# Tuning a minibinder against an Alteromonas AlkB family dioxygenase

The target is an alpha-ketoglutarate-dependent dioxygenase of the AlkB family from Alteromonas, possibly a single domain of it: MQSSFFDLQSNQLEPMILPMQDATVAYVPGWIASRRADDYYHHLTQSLSWSQDTIKLYGKEHLIPRLQAWYGDPQSTYRYSGMTLAPLPWEPVLDELKVLCSEYCENGFNAVLANWYQHGQHSMGMHSDDEPELGIKPIIASLSFGADRVFIFKHKKTKQQVKVTLTHGSLLIMSGETQRYWQHGINKTAKPIGGRLNLTFRRVSHDHTATNYR

The starting design is a 66-residue minibinder: MTREERREELRKQLARLRREQRREVVKLARTGSDAPGNDKSRQRYIKREIKRLNKKIRKVVRALEQ

Modelled complex:
Amino acid sequence: MQSSFFDLQSNQLEPMILPMQDATVAYVPGWIASRRADDYYHHLTQSLSWSQDTIKLYGKEHLIPRLQAWYGDPQSTYRYSGMTLAPLPWEPVLDELKVLCSEYCENGFNAVLANWYQHGQHSMGMHSDDEPELGIKPIIASLSFGADRVFIFKHKKTKQQVKVTLTHGSLLIMSGETQRYWQHGINKTAKPIGGRLNLTFRRVSHDHTATNYR
Amino acid sequence: MTREERREELRKQLARLRREQRREVVKLARTGSDAPGNDKSRQRYIKREIKRLNKKIRKVVRALEQ
């Protein structure tokens, strides 16, 4: 028997390896038990320093269709859409989840991007987590809370799609060449769904001269 | 062995199997991210090990549910 409530609950469901060529993706449903996942969702949506940034499309500024918050170690700067983002200091509950993910993945995560999709019209366009600060073959841990959302992988070359529903308390681990060959995103839905919180843990290089070798 | 002693032994076995399962999941992620070379053959072996561990874990969980 594992010594913690999270370890016991996560051990009840088996990891699934997604059938994706040129990628390594494991999905662990129920990694956090629903009762605890409820507590995390309610706490984090109220405690994190959420913002909703703008992007420029066709000469006009538009709000991105989600809220975001960026936390991490002091030296874990990150370039996003041409901007350098300085992380906020770890919030205690985020720090707890960072430790749990780092221990599970045996990877020293030092930063997290939180995304909050408040309703079905919130979304994430197709992209890869391929910023140079993440390295060439990053290991990325993605925790999901709240409403189910369909997560879409699309191969950059063959255009093959693989879909997985990211459920409450689930862990998705992306590794290997996933970011090189695949994009991912979440489409809008007209279904009346509740909010979804995603925590994407990363290891960001604290050496600003680091380069992406690919 | 008493019923409670058997259940405690099953819980210990489950904990060991879950640790092995986690190590294989991590190995798969690391093989994809760290190692050059013939990653596909090693990945295939690790995927088989995860399936084997999943089967063992399902058996222990069923025994604990009885």

The site on the target runs from an N-terminal stretch holding Glu14, Pro15 and Ile17, across the strand residues Thr24, Ala26, Ile173 and Ser175, to a helix end and loop at Glu103 to Asn107. Loops carrying Lys137, Ile139 and Gly176 lie alongside. The binder lays its first helix across this surface, while its second helix meets the N-terminal stretch.

All the structures are computed, and every change in binding is a prediction from a modelled interface, not a measurement. Each trial mutates the best binder so far, which we call the parent.

## Trial 1: A29Y

Ala29, on the binder's first helix, only grazes the target's Thr24, Ile139, Ser175 and Gly176. With A29Y, predicted affinity falls far below the parent's, and the mutation is dropped. The variant has no reliable docked position, so there are no new contacts to read. Most likely a long, rigid phenol ring needs more room than this spot offers.

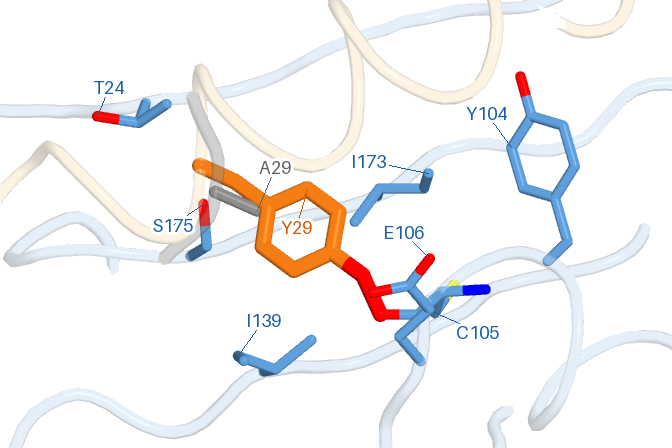
A29Y, with the old side chain in gray, the new one in orange and target residues including Thr24, Ile139, Ile173 and Ser175 in blue. Here and below, any dashes link polar atoms that lie close in one sampled model; the text follows the consensus of the predictions, so the two can differ.

## Trial 2: R22H/Q43L

The binder's Arg22, on the first helix, hydrogen-bonds to the backbone of target Glu103 and Tyr104, lies against Tyr104 and forms a salt bridge with Glu106. Gln43, on the binder's second helix, just brushes target Thr24.

Against the parent, R22H/Q43L loses heavily on predicted affinity, with no dependable pose. Arginine suits the exposed carbonyls at a helix end, and histidine has neither its reach nor its steady charge. That makes R22H the likelier cause, though Q43L cannot be cleared.

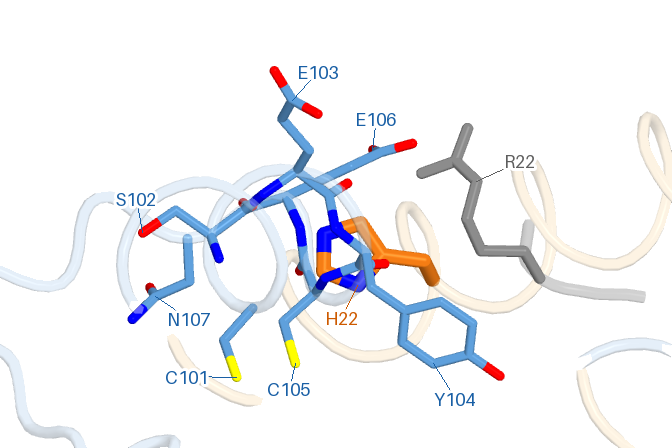
R22H laid onto the parent's pose, with target residues Cys101 to Asn107.

## Trial 3: R30W/R58A

Arg30, on the binder's first helix, hydrogen-bonds to target Asn107 and the Glu106 backbone, and rests on Ile139. On the binder's second helix, Arg58 pairs with target Glu14.

The modelled hold of R30W/R58A is far looser than the parent's, and its placement is uncertain. Tryptophan is a poor stand-in for a flexible donor of several hydrogen bonds, and alanine cannot form a salt bridge, so either change could be responsible.

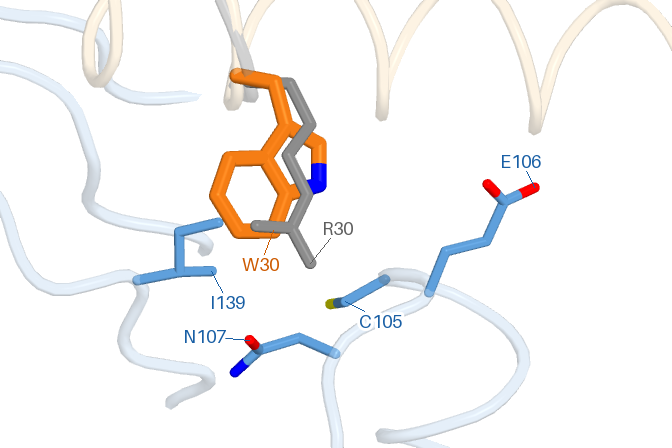
R30W beside the target's Cys105, Glu106, Asn107 and Ile139.

## Trial 4: R30A/Q43A

This pair trims the binder's Arg30, with its bonds to the target's Glu106 and Asn107, and Gln43, with its light touch on Thr24. R30A/Q43A seems to hurt predicted binding badly, again leaving no trustworthy pose. Added bulk cannot be the trouble here. Two poor variants now share the loss of Arg30, which suggests that its polar contacts matter, although each carries a second mutation.

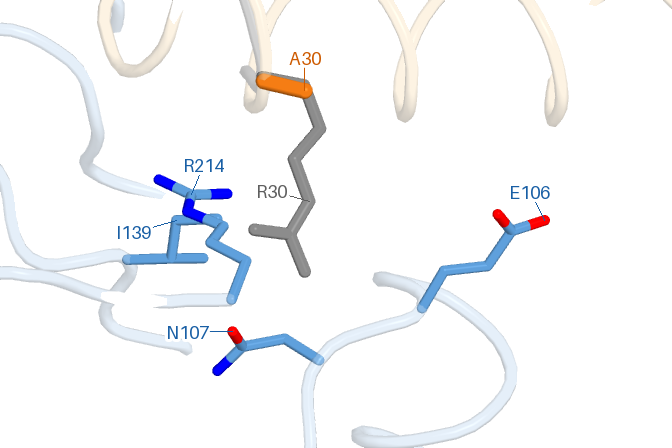
R30A with the target's Glu106, Asn107, Ile139 and Arg214.

## Trial 5: Q21L/G37T

The binder's Gln21 sits on the first helix against target Pro15, and Gly37, in the loop between the binder's helices, has no consistent contact. Q21L/G37T is predicted to be a better binder than the parent, and it becomes the new parent.

Leu21 packs against both Pro15 and Glu14 of the target, while Thr37 only skims Lys137. The binder's Arg18 takes over the Glu14 salt bridge from Arg58, its Asn54 leaves Glu14, and its Lys47 gains a hydrogen bond to the target's Ala23 backbone. A nonpolar side chain over a proline ring is a plausible source of the gain, but the two mutations are not tested apart.

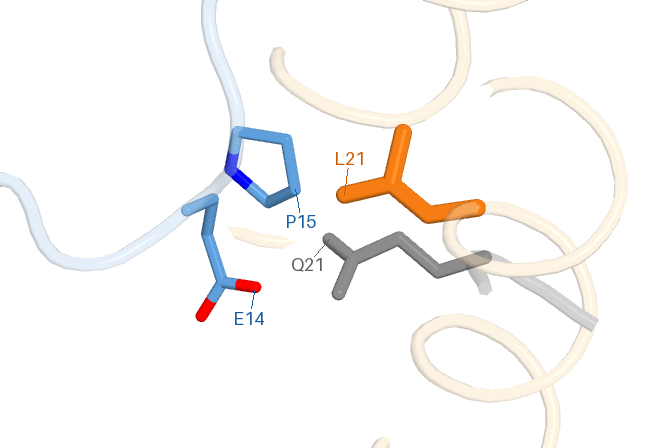
Q21L next to the target's Glu14 and Pro15.

## Trial 6: R22K/A29H

In this parent, binder Arg22 bonds to the target's Glu103 backbone and leans on Tyr104, while binder Ala29 lightly touches Ile139 and Ser175. Under R22K/A29H, computed binding is worse, so the parent stays.

His29 reaches target Ile173 and Ser175 and hydrogen-bonds to the serine. Lys22 keeps the Tyr104 packing but loses the backbone bond, and binder Arg30 lets go of target Asn107. The lost bonds may outweigh the new one, or a polar ring may be costly to bury beside an isoleucine.

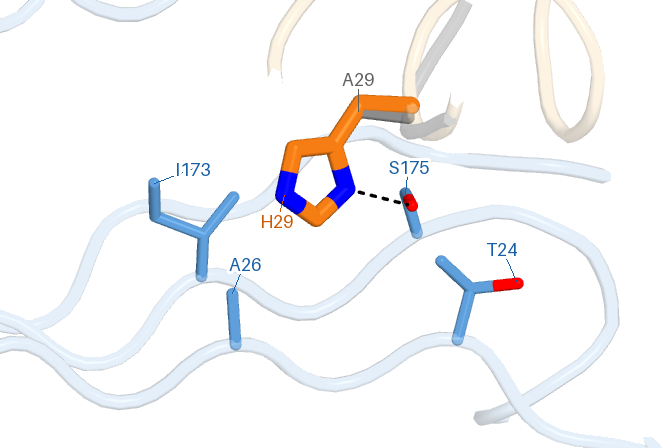
A29H with the target's Thr24, Ala26, Ile173 and Ser175.

## Trial 7: L28Q/G32I

Both positions lie on the binder's first helix. Leu28 covers target Ile17 and Thr24, and Gly32 makes glancing contact with target Lys137 and Gly176.

Predicted affinity drops sharply with L28Q/G32I, and the variant finds no convincing pose. Glutamine would put an amide on a largely nonpolar patch, while isoleucine would force a branched side chain into a spot where the helix runs close to the target. Either could spoil the fit.

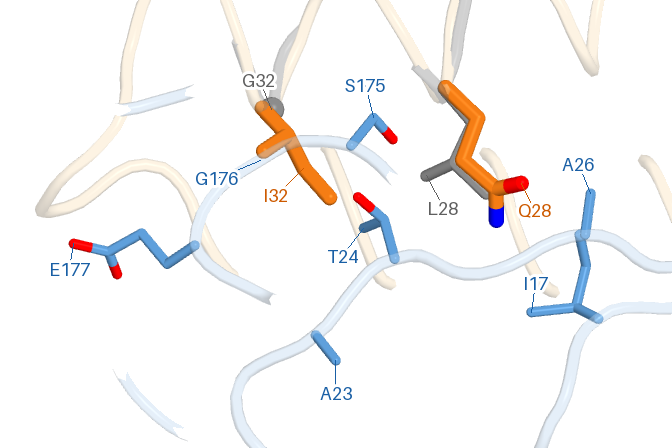
L28Q/G32I laid onto the parent's pose, near target residues including Ile17, Thr24, Ser175 and Gly176.

## Trial 8: L28K/T37Y

Here the binder's Leu28, over target Ile17 and Thr24, becomes lysine, and its loop residue Thr37, at the edge of target Lys137, becomes tyrosine. L28K/T37Y loses to the parent by a wide margin in predicted affinity and cannot be placed reliably. Both polar replacements of Leu28 have now fared badly, consistent with a need for hydrocarbon against Ile17, though the tyrosine may contribute.

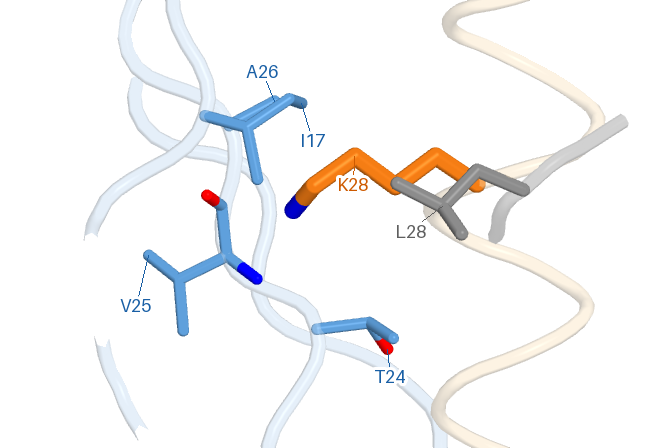
L28K laid onto the parent's pose, with the target's Ile17, Thr24, Val25 and Ala26.

## Trial 9: V26L/T37K

Val26, on the binder's first helix, packs against target Glu106, and binder Thr37 grazes Lys137. Judged against the parent, the expected hold of V26L/T37K is much looser, with no settled pose. Leucine's extra length may push the helix off the Glu106 loop, or the new lysine may repel target Lys137. This trial cannot tell the two apart.

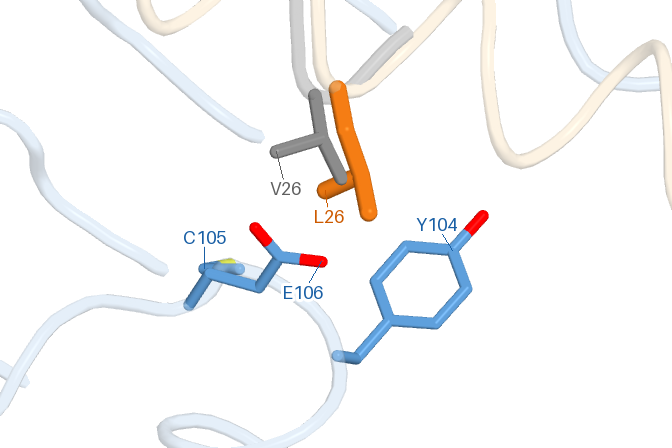
V26L beside the target's Tyr104, Cys105 and Glu106.

## Trial 10: A29I

The binder's Ala29 still makes only slight contact with target Ile139 and Ser175. A29I seems to help binding in the prediction and is carried forward.

Ile29 packs against the target's Ile139, Ile173 and Ser175. As a single mutation it earns the credit, and the gain comes even though binder Lys47 loses target Ile17 and Ala23, and binder Asn54 loses a bond to the Pro15 backbone. The likely picture is a shallow hydrophobic pocket that alanine underfills, tyrosine overfills and polar histidine may suit less well.

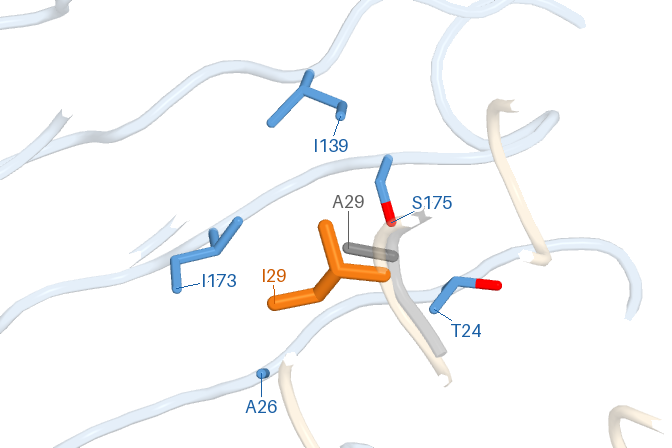
A29I among the target's Thr24, Ala26, Ile139, Ile173 and Ser175.

## Trial 11: R44A/E65A

Arg44 and Glu65 are on the binder's second helix, and neither has a lasting contact with the target. R44A/E65A is predicted to be about as good a binder as the parent, and it is not kept. The alanines make no contact either, as one would expect for positions outside the interface.

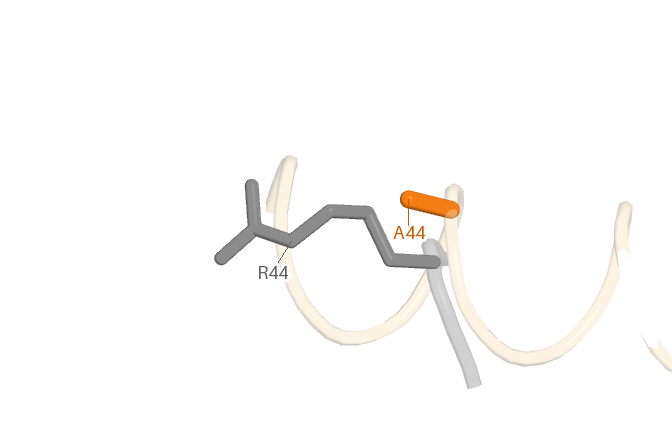
R44A, with no target residue near enough to be drawn.

## Trial 12: R44A

The binder's Arg44, which stays clear of the target, is now changed alone. Under R44A, computed binding is essentially unaffected, and the parent stands. Ala44 touches nothing on the target, and binder Asn54 regains its bond to the Pro15 backbone without evident benefit. Together with trial 11, this implies that E65A is also close to neutral.

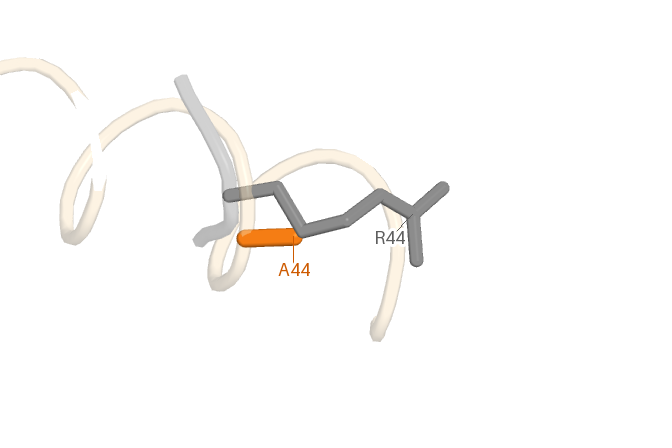
R44A as a single mutation, with no target residue within drawing range.

## Trial 13: V61I

Val61, toward the end of the binder's second helix, has no regular contact with the target. V61I retains roughly the parent's predicted affinity and is not adopted. The added carbon just reaches target Glu14, and so faint a touch on a charged side chain probably buries too little to matter.

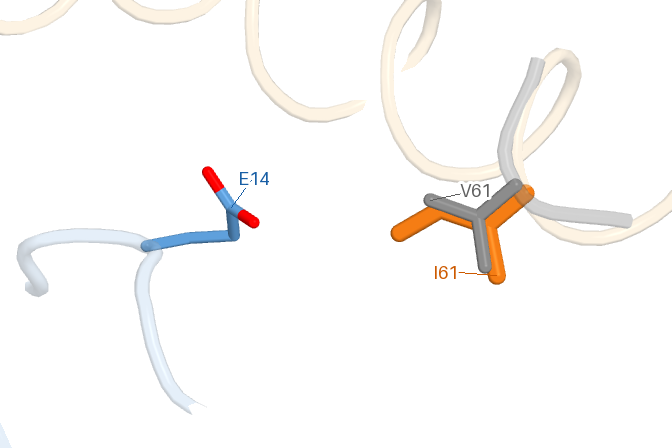
V61I near the target's Glu14.

## Trial 14: R18K/R30K

On the binder's first helix, Arg18 packs and forms a salt bridge with target Glu14, while Arg30 holds the target's Glu106 backbone, Asn107 and Ile139. Against the parent, R18K/R30K loses a great deal of predicted affinity and is set aside.

Lys18 makes no persistent contact, and binder Ile57 also slips off Glu14. Lys30 keeps the Glu106 backbone bond and packs on that residue, but gives up Asn107 and Ile139. The charge is conserved, so the loss probably reflects arginine's longer reach and broader hydrogen-bonding group at one or both positions.

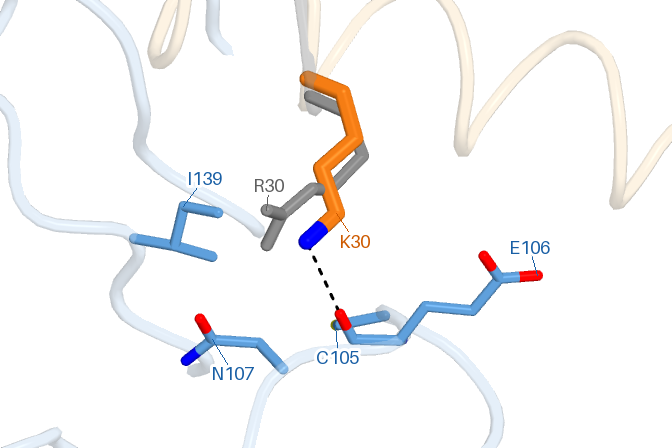
R30K with the target's Cys105, Glu106, Asn107 and Ile139.

## Trial 15: V25I/R30K

The binder's Val25 rests on target Pro15 from the first helix, and its Arg30 spans Glu106, Asn107 and Ile139. The modelled hold of V25I/R30K is neither appreciably firmer nor looser than the parent's, so the parent remains.

Ile25 lightly touches the target's Pro15, Ala26, Val28, Tyr104 and Ile173, and Lys30 behaves as in trial 14. Binder Arg18 and Ile57 leave target Glu14, but binder Arg58 restores a salt bridge to it, and Asn54 contacts both Glu14 and the Pro15 backbone.

Lysine is therefore tolerated at position 30, at least alongside Ile25. The loss in trial 14 may owe more to R18K and to Glu14 being left without a partner, unless V25I is compensating here.

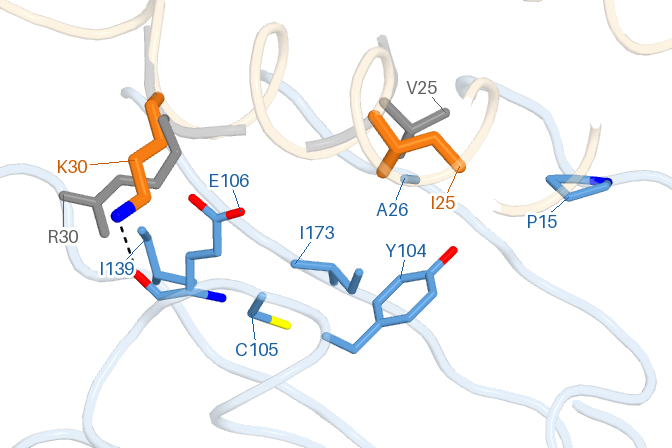
V25I/R30K with target residues including Pro15, Tyr104, Glu106, Ile139 and Ile173.

## Trial 16: I29W/R30H

The binder's Ile29 fills the space by target Ile139, Ile173 and Ser175, and its neighbor Arg30 bonds to Glu106 and Asn107. I29W/R30H seems to do severe harm to predicted binding, and no credible pose emerges. Tryptophan probably overfills the pocket, as tyrosine appears to, and histidine may be too short to reach the Glu106 backbone. The blame could lie with either or both.

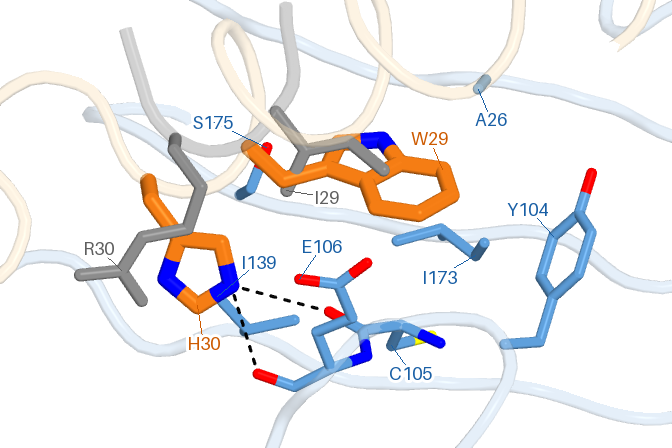
I29W/R30H facing target residues including Glu106, Ile139, Ile173 and Ser175.

## Trial 17: G32A/E65A

Gly32, on the binder's first helix, skirts target Thr24, Lys137 and Gly176, while binder Glu65 lies away from the interface. G32A/E65A is predicted to bind better than the parent and replaces it.

Ala32 packs on target Thr24, and Ala65 makes no contact. The binder's Gln43 now hydrogen-bonds to Thr24, and its Asn54 bonds to target Gln12 and the Pro15 backbone. Since E65A looked neutral earlier, G32A is the probable source of the gain. A methyl group can fill a gap that may be too tight for isoleucine, and alanine also favors a helix more than glycine does.

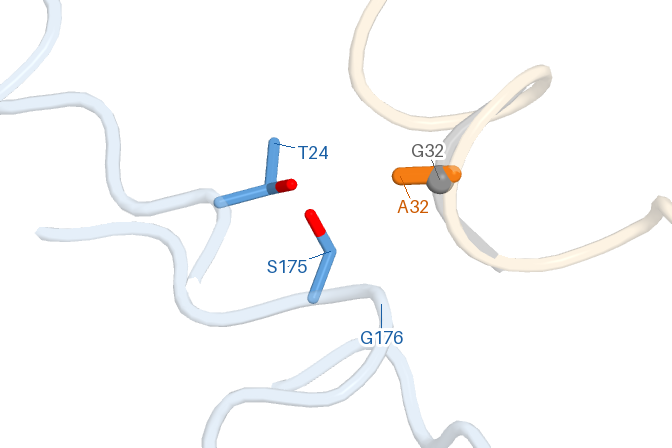
G32A beside the target's Thr24, Ser175 and Gly176.

## The best design

The best design overall carries Q21L/A29I/G32A/G37T/E65A. It is predicted to bind far better than the starting design, with a confidently modelled interface.

Its sequence is: MTREERREELRKQLARLRRELRREVVKLIRTASDAPTNDKSRQRYIKREIKRLNKKIRKVVRALAQ

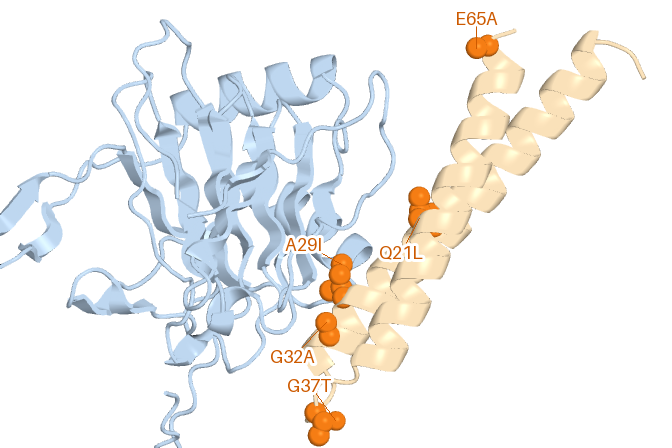
The whole final complex, with the target in pale blue, the binder in pale orange and side chains that differ from the start as orange spheres.

## What this target wants from a binder

The predictions favor a helix with a closely fitted aliphatic face. The clearest case is isoleucine at binder position 29, against target Ile139 and Ile173. Around it, the best design places Leu21 and Val25 on target Pro15, Val26 on Glu106, Leu28 on Ile17 and Thr24, and a small Ala32 on Thr24.

At the rim, the models favor long, basic side chains. Binder Arg22 bonds to the target's Glu103 and Tyr104 backbone, and Arg30 to the Glu106 backbone and Asn107, with lysine passable at 30 in one combination. Target Glu14 seems to want an arginine partner, from binder position 18 or 58.

Further support in the model comes from binder Ser33, Ala35 and Asn38, which bond along the target's Lys137, Gly176 and Glu177. The binder's second helix adds hydrogen bonds from Gln43 and Asn54 and packing from Ile50 and Ile57, while the changes tried at 44, 61 and 65 appear to matter little.

The predictions argue against large aromatic rings at binder position 29. On the weaker evidence of paired mutations, they also disfavor polar residues at 28, extra bulk at 26 or beyond alanine at 32, lysine or tyrosine at 37, and replacing arginine at 18 or 22, or at 30 with a short or aromatic side chain.